Designing a nanobody against a DUF4180 domain-containing protein

The site on this DUF4180 domain-containing protein from Actinomycetes posed a problem of mixed chemistry. Its largely helical surface put leucine, methionine and glycine close to charged and amide side chains, so a binder had to cover nonpolar patches while accommodating their polar neighbours. All structures and binding effects described here were computed, and none was measured.

Target sequence: MADVLEERAGVPVLVCDPAGPPVATTEQALDLIGGAAWGGAQVVALPAERLDPSFFALGTRFAGDVMQKFVNYRLRLVVVGDISAHLAASGALRALVAESNRHEHIWFVPDLAALDARLAA

Starting nanobody (VHH): QVQLQESGGGLVQAGGSLRLSCAVSGITVSSTFMYWYRQAPGKQRELVAIIALFGSTDYADSAKGRFTISRDNTKNTVYLQMDNLKPEDTAVYYCNANWDNSDYWGQGTQVTVSS

Predicted starting complex, target first:
Amino acid sequence: MADVLEERAGVPVLVCDPAGPPVATTEQALDLIGGAAWGGAQVVALPAERLDPSFFALGTRFAGDVMQKFVNYRLRLVVVGDISAHLAASGALRALVAESNRHEHIWFVPDLAALDARLAA
Amino acid sequence: QVQLQESGGGLVQAGGSLRLSCAVSGITVSSTFMYWYRQAPGKQRELVAIIALFGSTDYADSAKGRFTISRDNTKNTVYLQMDNLKPEDTAVYYCNANWDNSDYWGQGTQVTVSS
């Protein structure tokens, strides 16, 4: 499967394929951002399994590097999928996810149905 | 251009406190991941504290319970409150931001903790 640009609740969303290439480096994140922006996406829905596990350990800086780039390029990021194991292992991650979900730019949701509900609200 | 400038370092006795400041220009601290690092003589620079885009924080194990990172968005300034200081906290402390594919570092401020 390939990443697909879809209209969801009136918003152009790049729905990334769980089987797509990993996002484990700043360069890979920028490649995804560039492709999304070129295609006209306003939101990237990225499956959690495409993100290198270092994203979920804040001390590695990878989450900061990736999230900062989405903010800088004015492209919204939605991490889709079950991250409960990561949340159980890190109070700092739980706090970051909770705060991110209270804002508009970066969300963590369990599935695309939850994304659709948030976009419609 | 992005500039980070640390201040507030100095000599303090073990058990004492210091508050470091990082004045930031060229980027907005409220929309940027901000970090404190430190480097002791002969050691690699190590992460101390993180403040994320929306204000959540994380700390290295050596800093937990003793150090607090915070920010003042109206002054565009990041702080590191350092309590119960130990001689092993002696280091040059740097604030850091990653913005627009570049890492920005301040010049550092020396913290020396005497026994």

Residues were numbered sequentially along each chain, not by an antibody scheme. Each step made one swap in the binder and was compared with the best design so far.

Step 1. Per the model, Y to L at position 35 probably lowered affinity for the target by a wide margin. In CDR1, Y35 had packed against the target's R61, whereas the leucine variant could not be placed with confidence. An aromatic face can lie along arginine's flat, charged end, and leucine may have been unable to supply that fit. Y35 stayed.

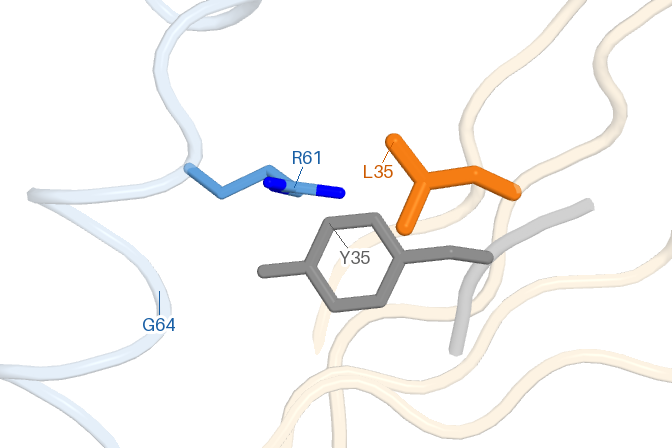
Y to L at position 35 near target R61 and G64, with the old side chain gray, the new one orange and target residues blue. Only one of the repeated predictions is pictured each time, with dashes for its possible hydrogen bonds; only those that persist from model to model count as bonds in the text.

Step 2. Once N to D at position 101 was introduced, the binder was predicted to be neither tighter nor weaker. This CDR3 residue's hydrogen bond to the target's K69 became a salt bridge. The charge pair may only have repaid the cost of drawing a carboxylate out of water, and N101 was retained.

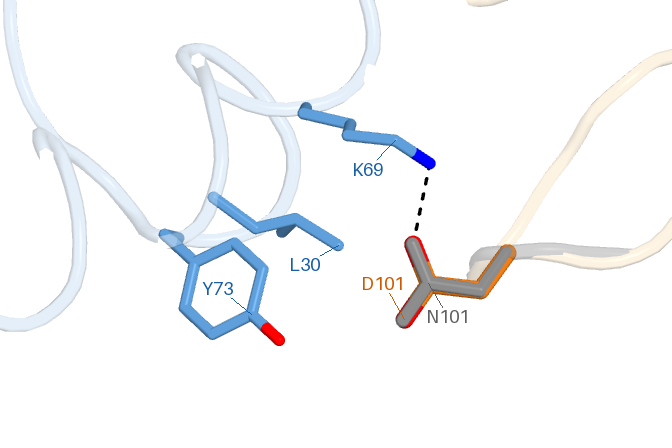
N to D at position 101, with target L30, K69 and Y73.

Step 3. Swapping N to E at position 101 did not appreciably alter computed affinity. The longer side chain gave up the bond to the target's K69 and rested against its L30. With asparagine, aspartate and glutamate performing alike, the lysine contact appeared dispensable. The swap was not kept.

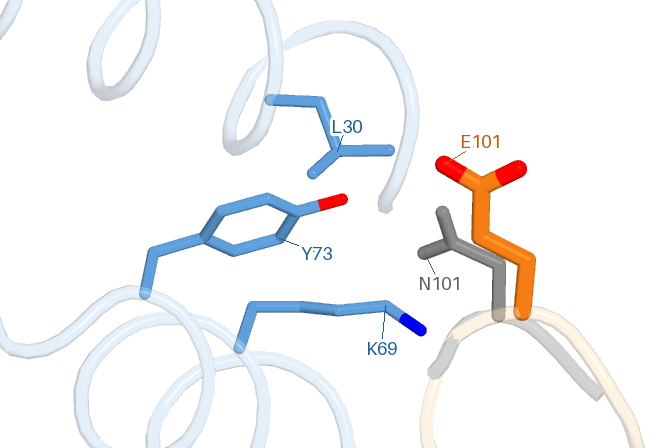
N to E at position 101, with target L30, K69 and Y73.

Step 4. The predicted binding call for N to S at position 98 was a gain. In CDR3, N98 had only grazed the target's R61, D65, Q68 and K69, while serine made a hydrogen bond to D65. Elsewhere, binder W99 settled against target Q68, and binder S31 and F33 lost their backbone hydrogen bonds to it. The hydroxyl may have suited the acidic neighbour, although these shifts left the cause uncertain. S98 was carried forward.

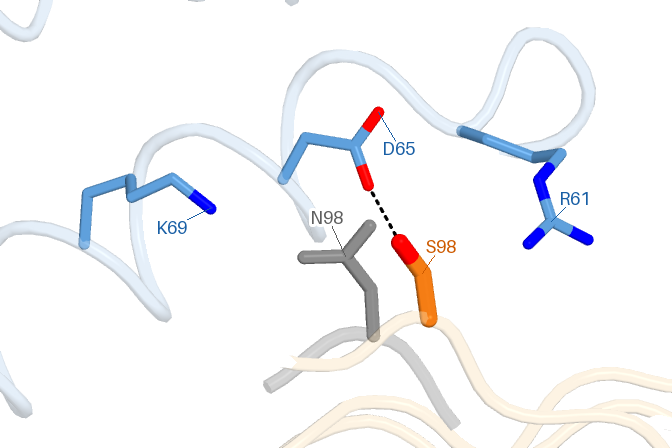
N to S at position 98, with target R61, D65 and K69.

Step 5. According to the model, F to W at position 33 probably boosted affinity. Tryptophan covered the same target residues from CDR1 as phenylalanine had: G64, M67 and L96. Backbone hydrogen bonds to the target's Q68 also returned at binder positions 31 and 33. Glycine leaves room on a helix face, and the broader ring plausibly filled this nonpolar patch better. W33 joined S98 in the best design so far.

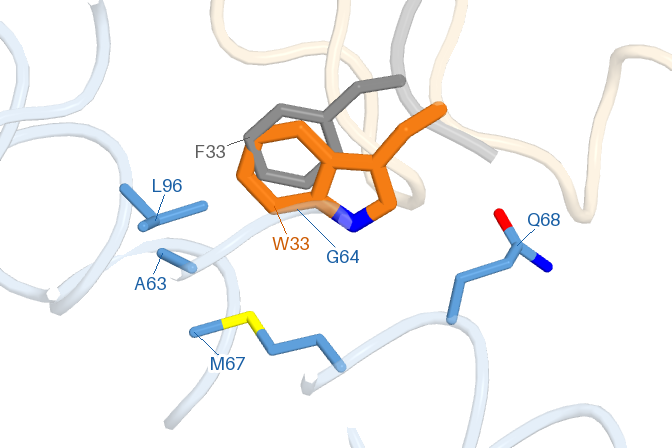
F to W at position 33, with target A63, G64, M67, Q68 and L96.

Step 6. With L to Y at position 53, the nanobody became a weaker binder in the prediction. L53, in CDR2, had been only in light contact with the target's Q68, V71 and I106, and tyrosine packed against V71. Binder F54 and S56 picked up contact with target L96, while S56 left target A95. The ring may have nudged the loop out of position, but the contacts did not clearly explain the loss. L53 remained.

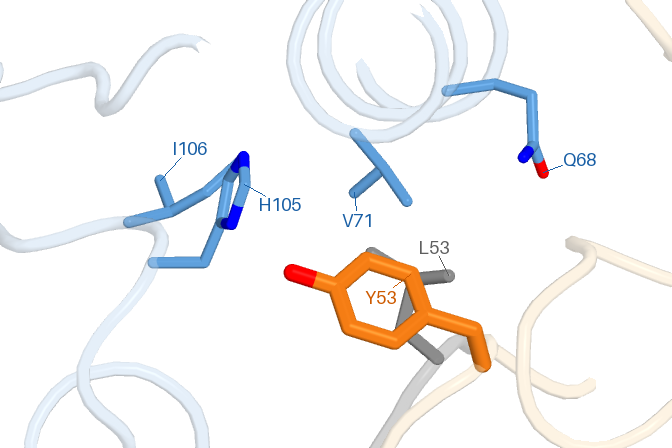
L to Y at position 53, with target Q68, V71, H105 and I106.

Step 7. The S to Q swap at position 98 left expected affinity about the same. By this stage, S98 merely brushed the target's R61, D65 and Q68. Glutamine hydrogen-bonded to the backbone of R61 and lay against R61, G64 and D65, while binder W33 reached target A63. There was evidently room for a longer neutral side chain, though restraining it may have offset the added contacts. Serine stayed.

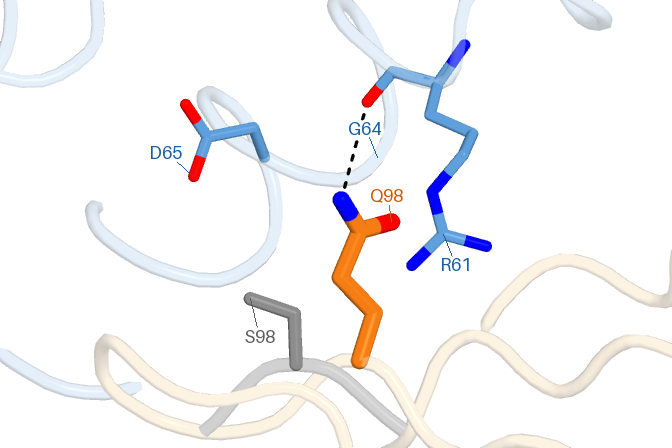
S to Q at position 98, with target R61, G64 and D65.

Step 8. For D to N at position 103, the computed binding call was essentially no change. A salt bridge from CDR3 to the target's R61 became a neutral hydrogen bond. This suggested that a polar partner served the arginine about as well as a negative charge did. D103 was retained.

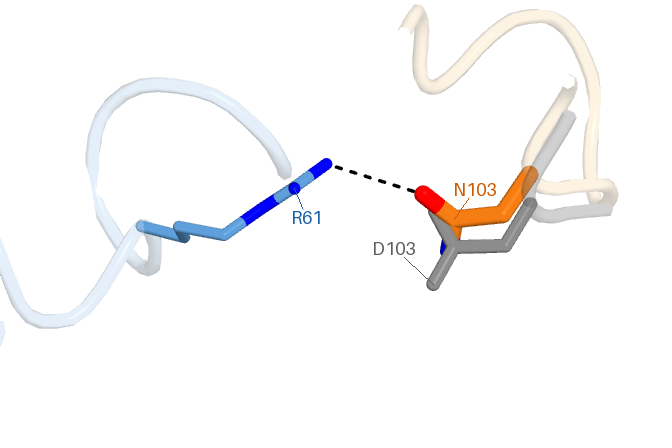
D to N at position 103, with target R61.

Step 9. The model indicated that S to R at position 98 probably cut affinity sharply. Where serine had made little contact, arginine packed against the target's R61 and D65 and formed a salt bridge with D65, but it also brought positive charge close to R61. Binder W33 and Y37 gained packing on target A63 and R61, respectively. Since the long but neutral glutamine had been tolerated, repulsion seemed a likelier cause than length. The swap was dropped.

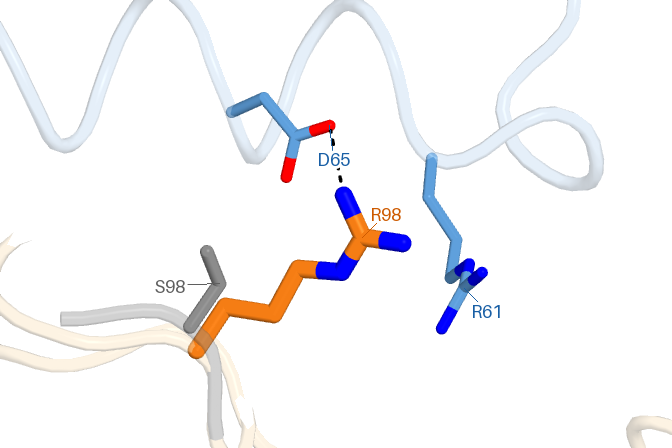
S to R at position 98, with target R61 and D65.

Step 10. After T to S at position 32, modelled binding was neither tighter nor weaker. T32, in CDR1, had rested against the target's Q68, which serine scarcely reached. The packing supplied by threonine's methyl group therefore seemed to matter little. T32 stayed.

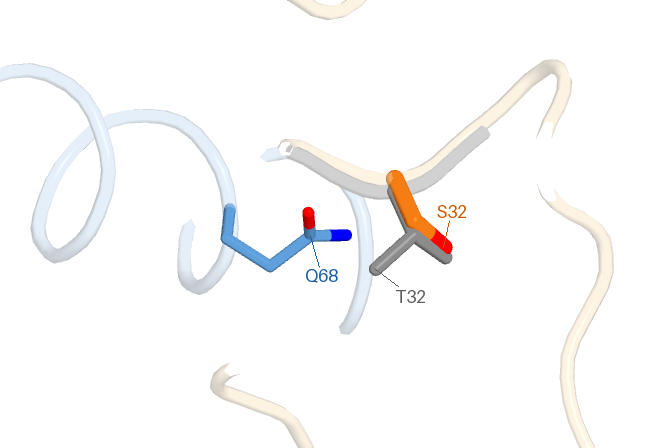
T to S at position 32, with target Q68.

Step 11. Swapping W to A at position 33 greatly decreased predicted affinity. Alanine kept the backbone hydrogen bond to the target's Q68 but lost the packing on G64, M67 and L96. Binder L53 and F54 moved onto target M67, and F54 also met target I106, without making up the difference. This pointed to the ring itself as a major contributor, and W33 was kept.

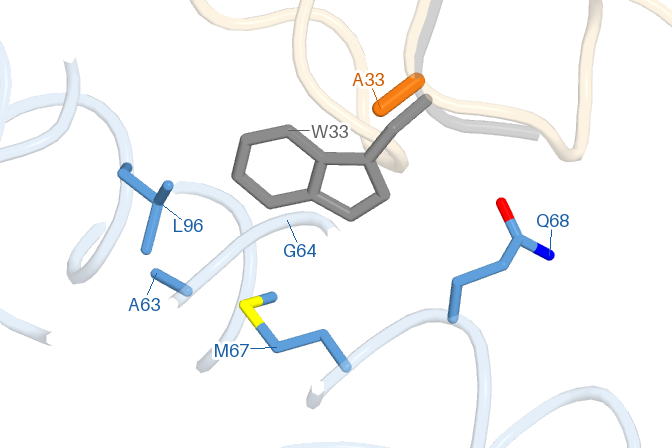
W to A at position 33, with target A63, G64, M67, Q68 and L96.

Step 12. The modelled call for W to Y at position 99 was no real change. From CDR3, tryptophan had lain against the target's Q68 and N72, whereas tyrosine packed only against N72. A smaller aromatic ring apparently sufficed beside these amides. W99 remained.

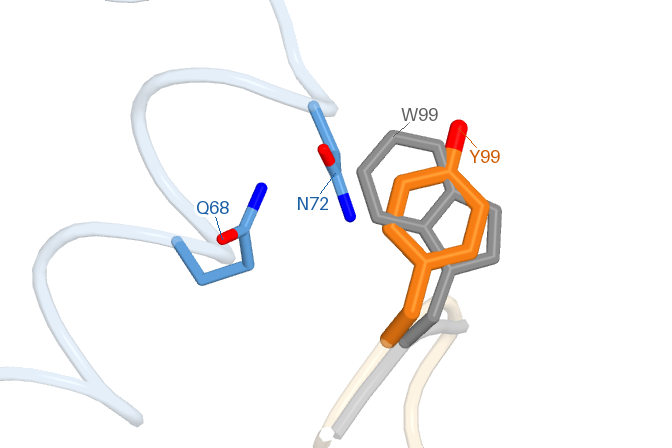
W to Y at position 99, with target Q68 and N72.

Step 13. Per the model, W to M at position 33 probably weakened binding severely. Methionine preserved the contact with the target's G64 and the backbone bond to Q68, but lost M67 and L96. New packing of binder L53, F54 and N101 on target M67, I106 and K69, respectively, did not compensate. Hydrophobicity alone seemed insufficient, since a narrow, flexible chain did not span the patch as either aromatic ring had. Tryptophan stayed.

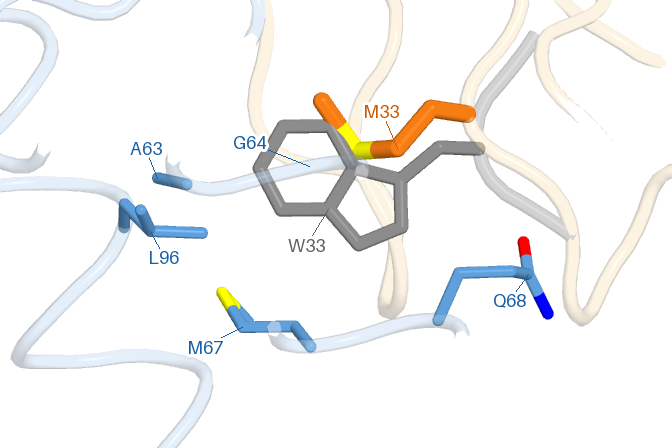
W to M at position 33, with target A63, G64, M67, Q68 and L96.

Step 14. Once I to G at position 50 was introduced, the design was predicted to be a far weaker binder. I50, in CDR2, had packed against the target's L58, and the glycine variant gave no reliable pose. Removing the side chain could have opened a nonpolar gap, loosened the binder's own strand, or both. I50 was retained.

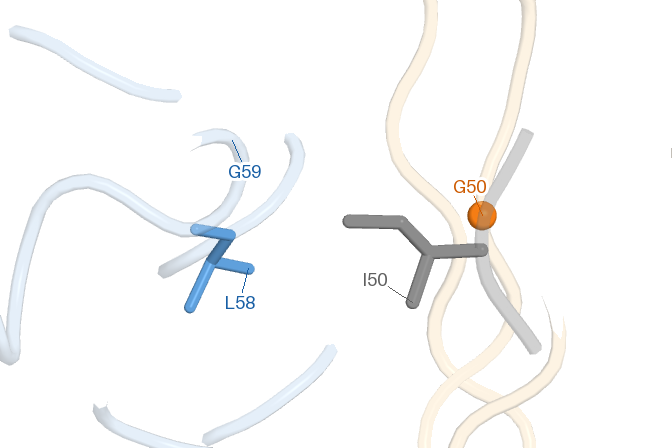
I to G at position 50, with target L58 and G59.

Step 15. The D to F swap at position 100 increased computed affinity. Aspartate in this CDR3 position had hardly reached the target's N72. Phenylalanine packed against N72 and Y73, and its backbone hydrogen-bonded to K69 and N72. Binder N101 also switched its hydrogen bond from target K69 to Y73. The ring likely gave the loop a surface to settle on, in place of a charge with no partner. F100 was carried forward.

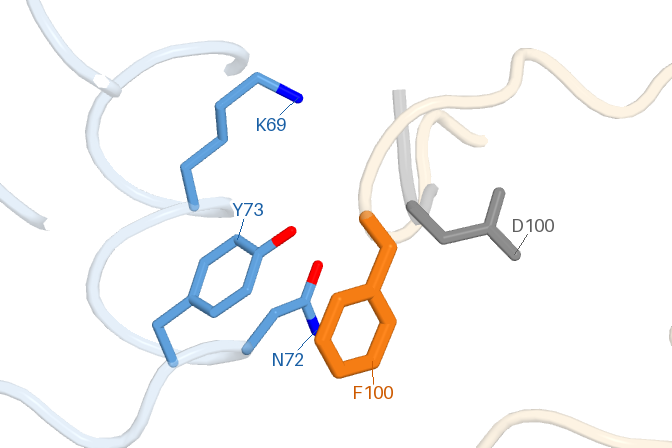
D to F at position 100, with target K69, N72 and Y73.

Step 16. The predicted call for F to Y at position 100 was roughly no change. Tyrosine kept phenylalanine's contacts with the target's K69, N72 and Y73 and added a hydrogen bond to the backbone of N72. The shared ring probably did the useful work, with the hydroxyl just trading water for a protein partner. F100 stayed.

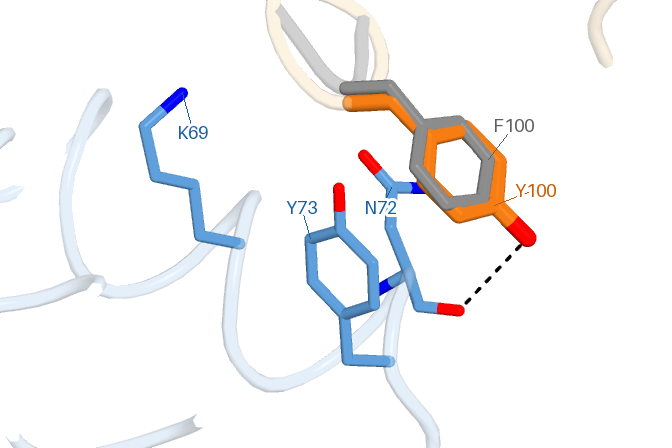
F to Y at position 100, with target K69, N72 and Y73.

Step 17. In the model, Y to H at position 35 probably reduced affinity steeply. Tyrosine had packed against the target's R61, but the histidine variant, like the leucine one, yielded no trustworthy pose. A smaller, more polar ring may have been a poor partner for arginine, though there were no dependable contacts to confirm this. Y35 was kept.

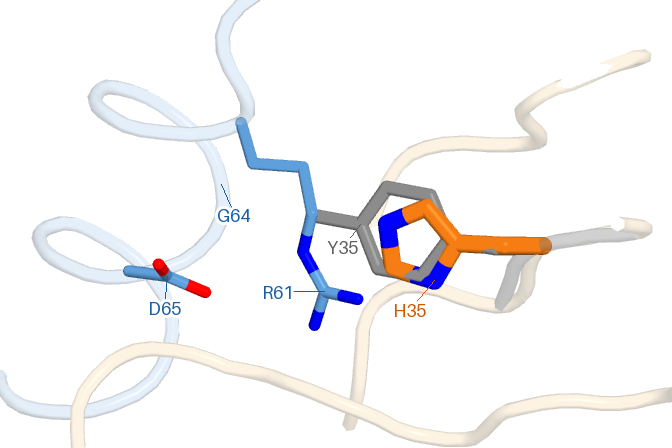
Y to H at position 35, with the variant laid onto the earlier design's pose beside target R61, G64 and D65.

The best design overall carried three swaps: N to S at position 98, F to W at position 33 and D to F at position 100. It was predicted to bind far better than the starting nanobody, and its interface was modelled with confidence.

Final nanobody: QVQLQESGGGLVQAGGSLRLSCAVSGITVSSTWMYWYRQAPGKQRELVAIIALFGSTDYADSAKGRFTISRDNTKNTVYLQMDNLKPEDTAVYYCNASWFNSDYWGQGTQVTVSS

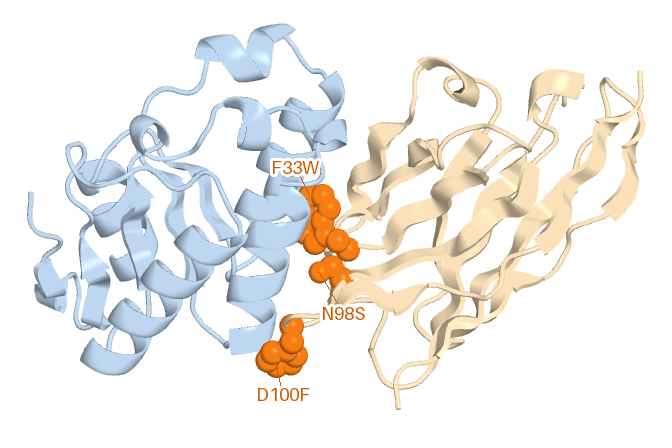
The whole final complex, with the target pale blue, the binder pale orange and the side chains that differ from the start as orange spheres.

Taken together, the predictions favored a broad aromatic at binder position 33, with tryptophan the best of those tried, over the target's G64, M67 and L96. They also favored tyrosine at 35 against the target's R61, isoleucine at 50 against its L58, and phenylalanine or tyrosine at 100 against its N72 and Y73. Position 98 did best with neutral serine or glutamine. The swaps tried at 32, 99, 101 and 103 made little difference, and a salt bridge offered no clear advantage at the last two. The predictions argued against smaller side chains at 33, 35 and 50, tyrosine at 53, and a positive charge at 98 beside the target's R61.